# Side-chain replacements in a minibinder for ribosome hibernation promoting factor

How can a small helical protein cover exposed tyrosine rings and a proline while also accommodating the acidic and basic side chains around them? That is the problem posed by this mostly helical site on bacterial ribosome hibernation promoting factor.

Target sequence: MNLNISGHHVEVTLPLREYVLAKLKRVERHFDHLISAEVILSVDKLQQKAEATVHASGANLHAEAINGDMYAAIDLLMDKLDQQTRKHKEKLRNHHHKDAIKRMSLQ

Starting binder, 76 residues: ETLEELRERVAKVAAFVRDTKDKKEGERLTDELIARLKKYDPERKEVYGAFREHIKKFIREGKFDSAVSLLEVLVN

Predicted structure:
């Protein structure tokens, strides 16, 4: 996986870089193949903002989170990405549609 | 001390913080854990120091889920 971490008006220290990498590995477990991730850390009106664009086989994910602490913002960001990966997995599972699960009233 | 023993210590400290929400003891156990990690891998002492301060900050603020999240990435 290609990972790019950048900062806008905030220094991307080694601890922040390692935290992003560690948390993103949890999201990676839900994909067969992650291609790339771009993470941008920034300050917005005294709030810490973390945003990510993740490209994977069959999916493109984008999320952002804001918090008063950058580590908390990264945690919230990764939770949102994790939720999106679960939704994507559910969609792929539901595409086993040829056997017609009888839930047609919900479609 | 082996990496596996350190992983076990991390898991125990994280479980303690999650389950008890004891701020004073959670901070003490974090300090002890980080000191052991600095001894194990001195090249990462700056990273461990930063994590210690943020873990303790989250504990003091009652943000136990955030503290546990930081604890759980220390050795993984």
């Amino acid at each position: 996986m290609n990972l790019n971490i950048s900062g806008h008006h905030v220094e991307v220290t080694l601890p922040l870089r390692e935290y992003v990498l560690a948390k993103l590995k949890r999201v990676e477990r839900h994909f067969d193949h992650l291609i790339s991730a771009e993470v941008i850390l920034s300050v917005d009106k005294l709030q810490q903002k973390a945003e990510a664009t993740v490209h994977a086989s069959g999916a493109n994910l984008h999320a952002e989170a804001i918090n008063g602490d950058m580590y908390a913002a990264i945690d919230l960001l990764m939770d949102k990405l994790d939720q999106q990966t679960r939704k994507h997995k559910e969609k792929l599972r539901n595409h086993h549609h040829k056997d017609a699960i009888k839930r047609m009233s919900l479609q | 001390e082996t990496l596996e023993e350190l992983r076990e210590r991390v898991a125990k400290v994280a479980a303690f913080v999650r389950d008890t929400k004891d701020k004073k003891e959670g901070e003490r156990l974090t300090d002890e854990l980080i000191a052991r990690l600095k001894k194990y891998d001195p090249e990462r002492k700056e990273v461990y120091g930063a994590f210690r301060e943020h873990i303790k900050k989250f504990i003091r603020e009652g943000k136990f889920d955030s503290a546990v999240s930081l604890l759980e990435v220390l050795v993984n």

All structures and outcomes here are computed predictions, with nothing measured at the bench.

At the start, the binder's third helix lays Val47, Ala50 and Phe51 across target Leu14, Pro15, Glu18 and Tyr19, while its His54, Lys57 and Phe58 meet target Asp69 and Tyr71. Its fourth helix surrounds target Tyr19 with Ser69, Leu70 and Val73. Each step is compared with the parent sequence, the best design up to that point.

## Phe51Val, Lys57Arg and Leu70Ala

Q: What happens when Phe51Val and Lys57Arg in the third helix join Leu70Ala in the fourth?

A: The design ranks worse and is dropped. In the parent sequence, Phe51 rests against target Pro15 and Tyr19, Leu70 against target Tyr19 and Tyr71, and Lys57 forms a salt bridge with target Asp69. The variant cannot be placed reliably. Valine and alanine probably leave the tyrosines poorly covered, though no replacement is tested alone.

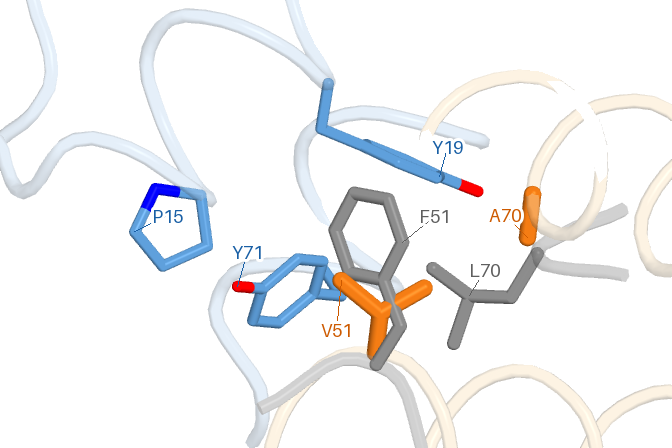
Phe51Val and Leu70Ala, with old side chains gray, new ones orange, and target Pro15, Tyr19 and Tyr71 blue. The close-ups each come from a single predicted structure, whose polar contacts are dashed; the description keeps to bonds found in a majority of the models.

## Arg44Asn, Val47Leu and Val73Met

Q: How does the binder fare with Arg44Asn in a loop and Val47Leu and Val73Met in the helices?

A: It ranks lower, so the parent sequence stays. Asparagine lacks the charge with which binder Arg44 pairs with target Glu18. Binder Val47 fits against target Leu14 and Glu18, and binder Val73 against target Tyr19 and Ala22, where longer side chains may crowd. Without a dependable structure, these explanations cannot be separated.

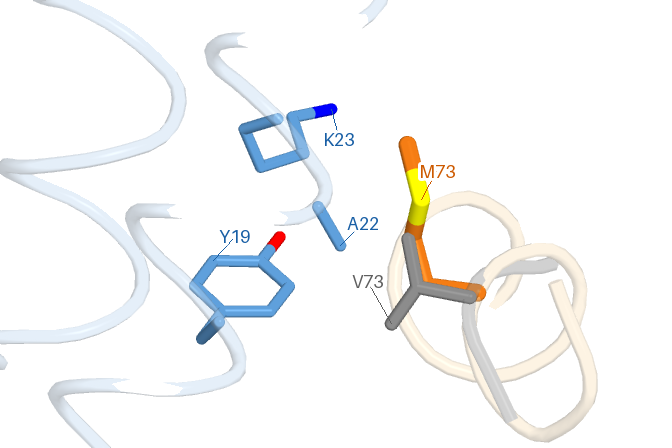
Val73Met, laid onto the earlier pose, beside target Tyr19, Ala22 and Lys23.

## Ala50Val

Q: What does Ala50Val, in the third helix, do alone?

A: It is predicted to destabilize the complex and is discarded. The alanine's methyl group sits directly against target Pro15. Valine's position is uncertain, but its branched side chain may be too bulky for that close approach, and it is also a poorer helix former.

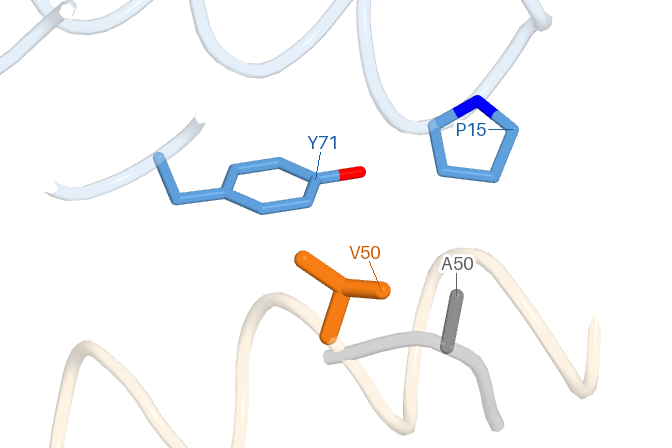
Ala50Val near target Pro15 and Tyr71.

## Lys57Arg and Glu72Gln

Q: Where does the design land with Lys57Arg plus Glu72Gln in the fourth helix?

A: It comes out behind in the prediction and is set aside. Binder Lys57 pairs with target Asp69, while binder Glu72 has no regular partner on the target. Arginine keeps the positive charge, and no clear binding arrangement emerges, so the contacts do not explain the loss.

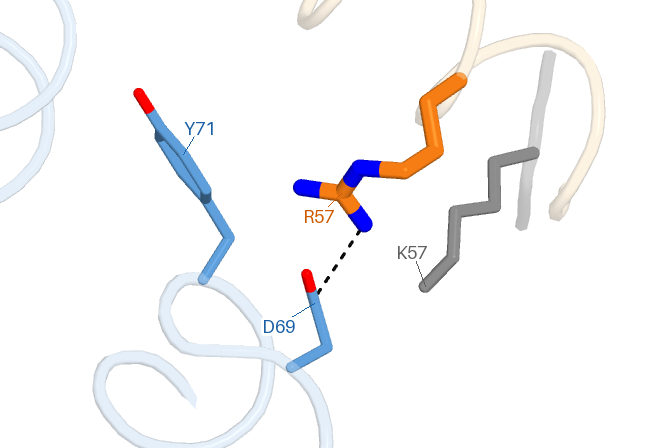
Lys57Arg beside target Asp69 and Tyr71.

## Glu53Lys, His54Arg and Lys57Arg

Q: What follows when Glu53Lys, His54Arg and Lys57Arg make the third helix more positive?

A: The design ranks about the same, and the parent sequence is retained. Binder Arg54 lies against target Tyr71, as histidine does, and takes over the salt bridge to target Asp69. Binder Arg57 and Lys53 make no lasting contact. Binder Phe51 also leaves target Tyr19, and binder Ser69 loses its hydrogen bond to target Asp75. The salt bridge has merely moved, which may be why nothing is gained.

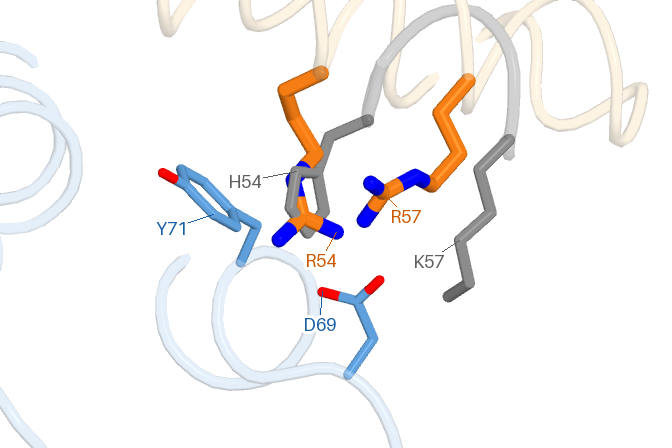
His54Arg and Lys57Arg with target Asp69 and Tyr71.

## Arg44Asn and Val47Asp

Q: How do Arg44Asn and Val47Asp, around the start of the third helix, affect the complex?

A: Predicted affinity is lower, and neither is kept. The variant has no trustworthy placement, but it removes the charge that pairs with target Glu18 and puts a carboxylate where valine meets target Leu14 and Glu18. Attraction plausibly turns into repulsion.

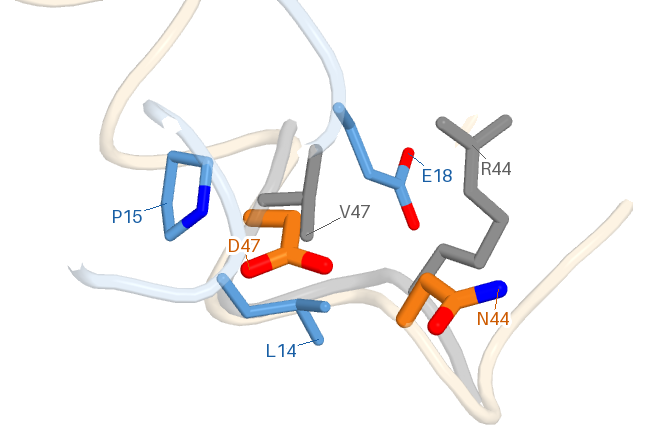
Val47Asp and Arg44Asn, laid onto the earlier pose, with target Leu14, Pro15 and Glu18.

## Lys57Ile and Ser66Ala

Q: What comes of Lys57Ile together with Ser66Ala in the fourth helix?

A: The pair ranks worse and is dropped. Isoleucine cannot reproduce the salt bridge to target Asp69, and alanine removes the hydroxyl from a serine that grazes target Asp75. Nonpolar groups may suit this acidic edge poorly, though the variant's structure is too uncertain to confirm it.

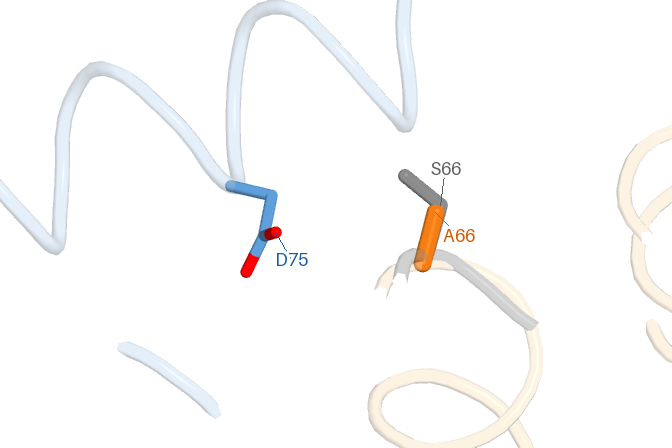
Ser66Ala, laid onto the earlier pose, near target Asp75.

## Glu46Met, Lys57Tyr and Val73Leu

Q: And Glu46Met and Lys57Tyr in the third helix, with Val73Leu in the fourth?

A: This combination ranks lower, leaving the parent sequence in place. Binder Glu46 has no consistent target contact to lose. Tyrosine gives up the charge facing target Asp69, and leucine adds bulk where valine meets target Tyr19 and Ala22. Either could contribute, but the prediction settles on no firm arrangement.

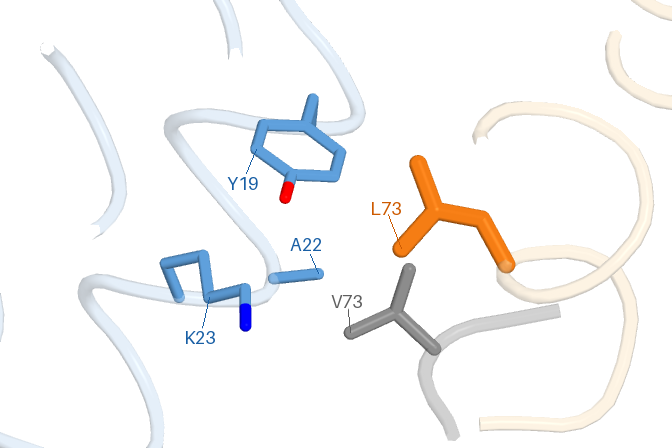
Val73Leu beside target Tyr19, Ala22 and Lys23.

## Ser69Thr

Q: What is the effect of Ser69Thr, which adds a methyl group in the fourth helix?

A: It ranks better and becomes the parent sequence. Serine forms hydrogen bonds with target Tyr19, Lys23 and Asp75. Threonine instead leans against target Tyr19 and hydrogen bonds to target Arg26.

The whole binder shifts. Its Phe51 leaves target Tyr19 and reaches Leu14, while its His54 gains contact with target Pro15 and a hydrogen bond to Tyr71. Binder Arg44 and Val47 both release target Glu18. The gain may therefore reflect the new seating as much as the methyl group's own contact.

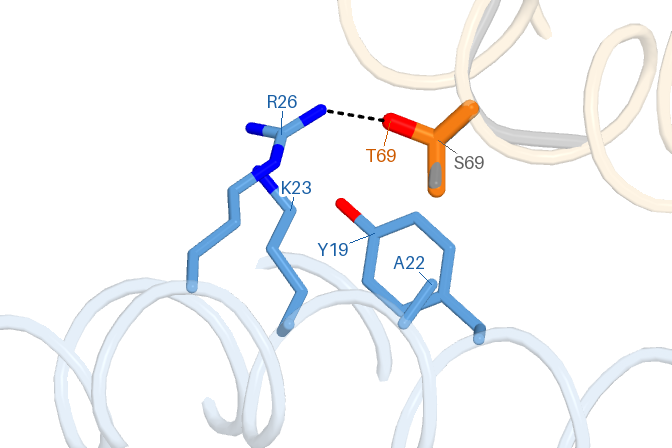
Ser69Thr, with the old binder laid onto the new pose, among target Tyr19, Ala22, Lys23 and Arg26.

## Thr2Asp, Ala11Val and Thr69Ala

Q: How does Thr69Ala fare alongside Thr2Asp near the amino terminus and Ala11Val in the first helix?

A: The set is predicted to destabilize the complex, so Thr69 stays. Binder Thr2 and Ala11 have no persistent target contacts, whereas alanine at position 69 cannot keep threonine's hydrogen bond to target Arg26 and offers target Tyr19 less surface. That is a plausible cause, but the variant cannot be positioned with confidence, and effects on the binder's fold remain possible.

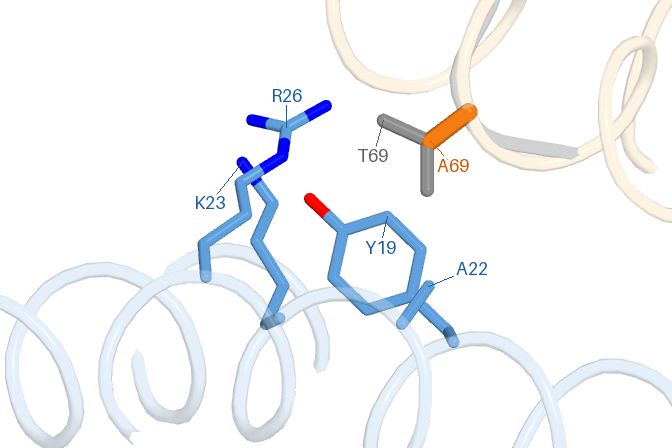
Thr69Ala, laid onto the earlier pose, with target Tyr19, Ala22, Lys23 and Arg26.

## His54Lys

Q: What does His54Lys do in the third helix?

A: Predicted affinity is higher, and the lysine is carried forward. Histidine touches target Pro15 and Tyr71 and hydrogen bonds to the latter. Lysine keeps only the packing against that tyrosine, and binder Lys63 loses a salt bridge to target Asp69. These losses do not explain the gain. One possibility is that a flexible, positive side chain suits an aromatic ring with an acidic neighbour.

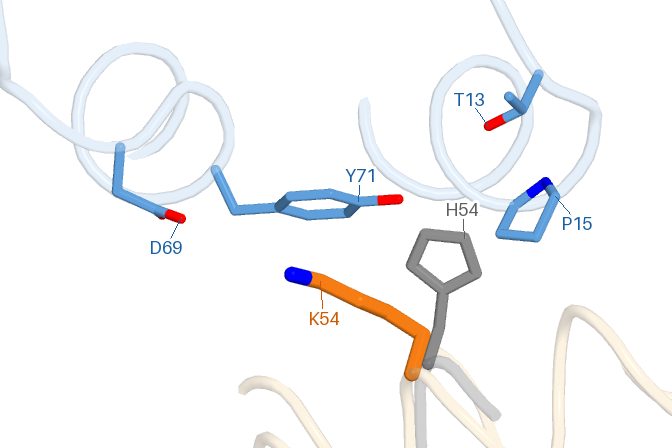
His54Lys with target Thr13, Pro15, Asp69 and Tyr71.

## Thr69Ser, Leu70Met and Glu72Asp

Q: What happens when the fourth helix takes Thr69Ser, Leu70Met and Glu72Asp together?

A: The design comes out ahead in the prediction, and all three enter the parent sequence. Binder Ser69 trades threonine's contacts for its original hydrogen bonds to target Tyr19, Lys23 and Asp75. Binder Met70 spans target Tyr19 and Tyr71, whereas the leucine it replaces meets Pro15 and Tyr19. Binder Asp72 gains a hydrogen bond to target Arg26, though a backbone one, so its charge may not be the reason.

The binder shifts again. Its Arg44 and Val47 regain target Glu18, its Phe51 returns from target Leu14 to Tyr19, and its Asp65 loses salt bridges to target Lys23 and Arg26. Methionine's flexible, polarizable side chain often suits aromatic rings, but the credit here belongs to the whole set.

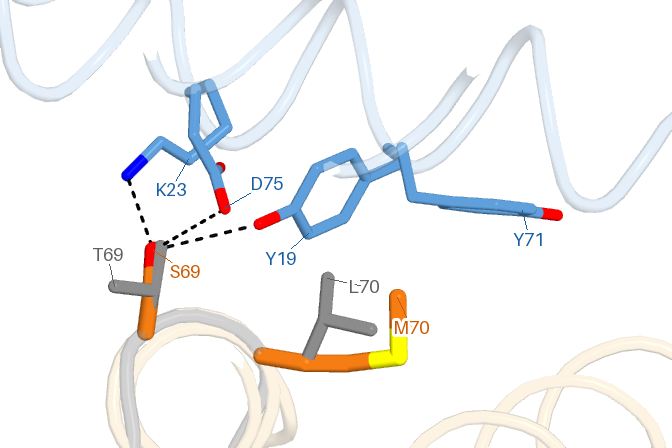
Thr69Ser and Leu70Met, with the old binder laid onto the new pose, near target Tyr19, Lys23, Tyr71 and Asp75.

## Ala50Val, Ser69Leu and Met70Ala

Q: Where do Ala50Val, Ser69Leu and Met70Ala leave the design?

A: It ranks far worse and is discarded. Leucine cannot make serine's hydrogen bonds to target Tyr19, Lys23 and Asp75, alanine is probably too short to span target Tyr19 and Tyr71, and valine again adds bulk beside target Pro15. No reliable complex emerges, and the large drop may reflect these costs adding up.

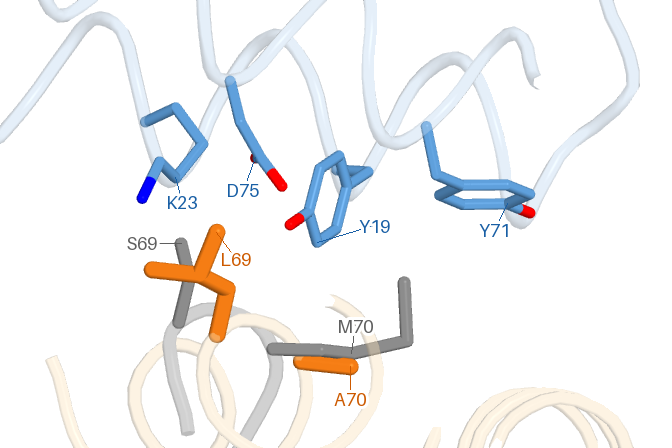
Ser69Leu and Met70Ala with target Tyr19, Lys23, Tyr71 and Asp75.

## Glu53Pro

Q: How does the design respond to Glu53Pro within the third helix?

A: It ranks lower, so glutamate remains. Neither residue holds a contact with the target. Elsewhere, binder Glu46 gains contact with target Leu14, and binder Phe51 with target Tyr71, which does not account for a loss. Proline lacks the backbone amide hydrogen that a helix uses, so it may strain the scaffold beneath the interface.

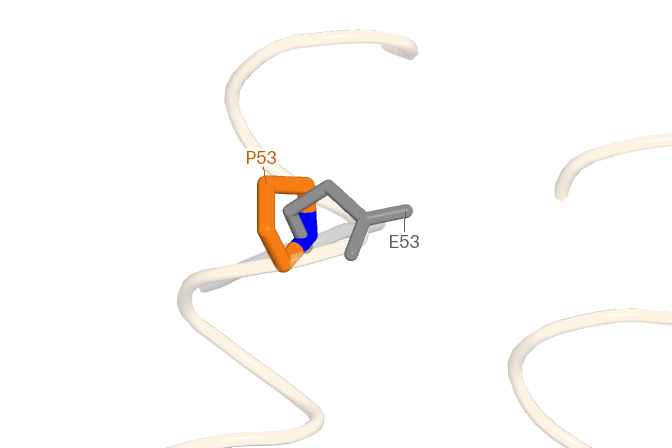
Glu53Pro, with no target residue close enough to be drawn.

## Leu37Val and Asn76Asp

Q: What about Leu37Val in the second helix with Asn76Asp at the carboxyl terminus?

A: The pair is predicted to stabilize the complex, and both are kept. Binder position 37 has no sustained target contact before or after. Binder Asn76 brushes target Ala22 and Arg26, and aspartate extends that light contact to target Arg29. Negative charge near these arginines may help even without a salt bridge, but a change in the binder's internal packing could also contribute.

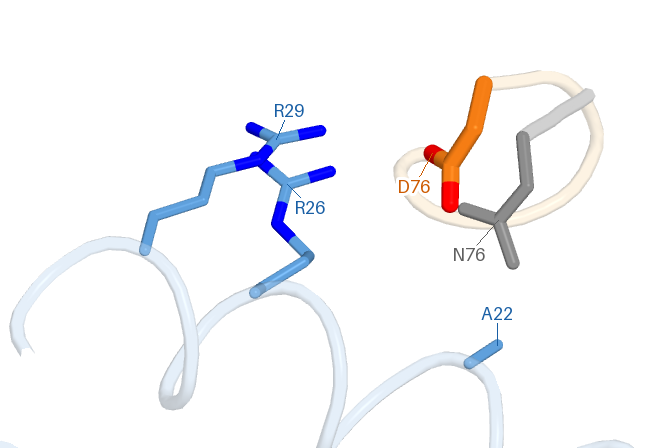
Asn76Asp near target Ala22, Arg26 and Arg29.

## Phe58Tyr

Q: What does Phe58Tyr, an added hydroxyl group in the third helix, change?

A: Predicted affinity is essentially unchanged, and phenylalanine stays. Its ring lies against target Asp69 and Tyr71, whereas tyrosine hydrogen bonds to that aspartate. The new bond may roughly offset the lost packing.

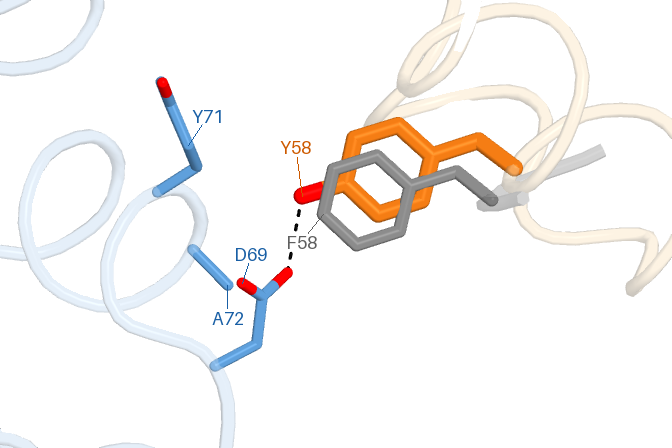
Phe58Tyr beside target Asp69, Tyr71 and Ala72.

## What this target wants from a binder

The best design carries Leu37Val, His54Lys, Leu70Met, Glu72Asp and Asn76Asp, and it ranks far better than the start, with a confidently predicted interface.

Final binder: ETLEELRERVAKVAAFVRDTKDKKEGERLTDELIARVKKYDPERKEVYGAFREKIKKFIREGKFDSAVSMLDVLVD

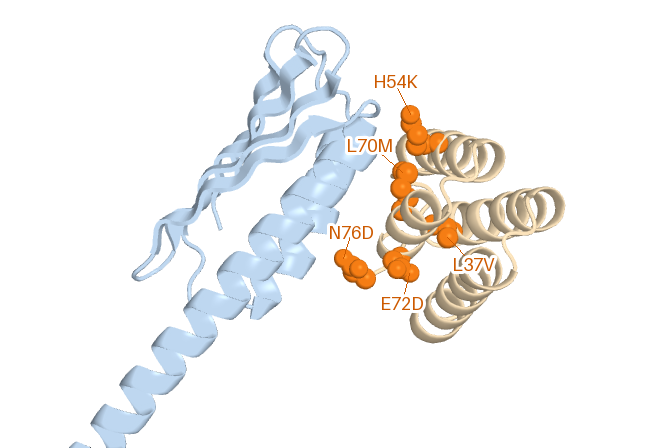
The final complex, with the target pale blue, the binder pale orange, and side chains that differ from the start as orange spheres.

The predictions favor a nonpolar centre over target Leu14, Pro15, Tyr19, Ala22 and Tyr71. The binder supplies it with compact Val47, Ala50 and Val73, aromatic Phe51 and Phe58, and flexible Met70 spanning the tyrosines. Tyrosine serves about as well at binder position 58.

At the rim, they favor complementary charges. Binder Arg44 pairs with target Glu18, and in the final model binder Lys54 pairs with target Asp69 while lying against Tyr71. Binder Asp72 and Asp76 sit near target Arg26, although neither is tested alone. Binder position 69 appears to prefer serine or threonine, even though Ser69 is not among the final model's steady contacts.

The predictions argue against valine at binder position 50 and proline at 53, each tested alone. Less directly, the combined replacements caution against shrinking binder positions 51 or 70, enlarging 47 or 73, placing an acid at 47, making 69 nonpolar, or removing the positive charge at 44 or 57.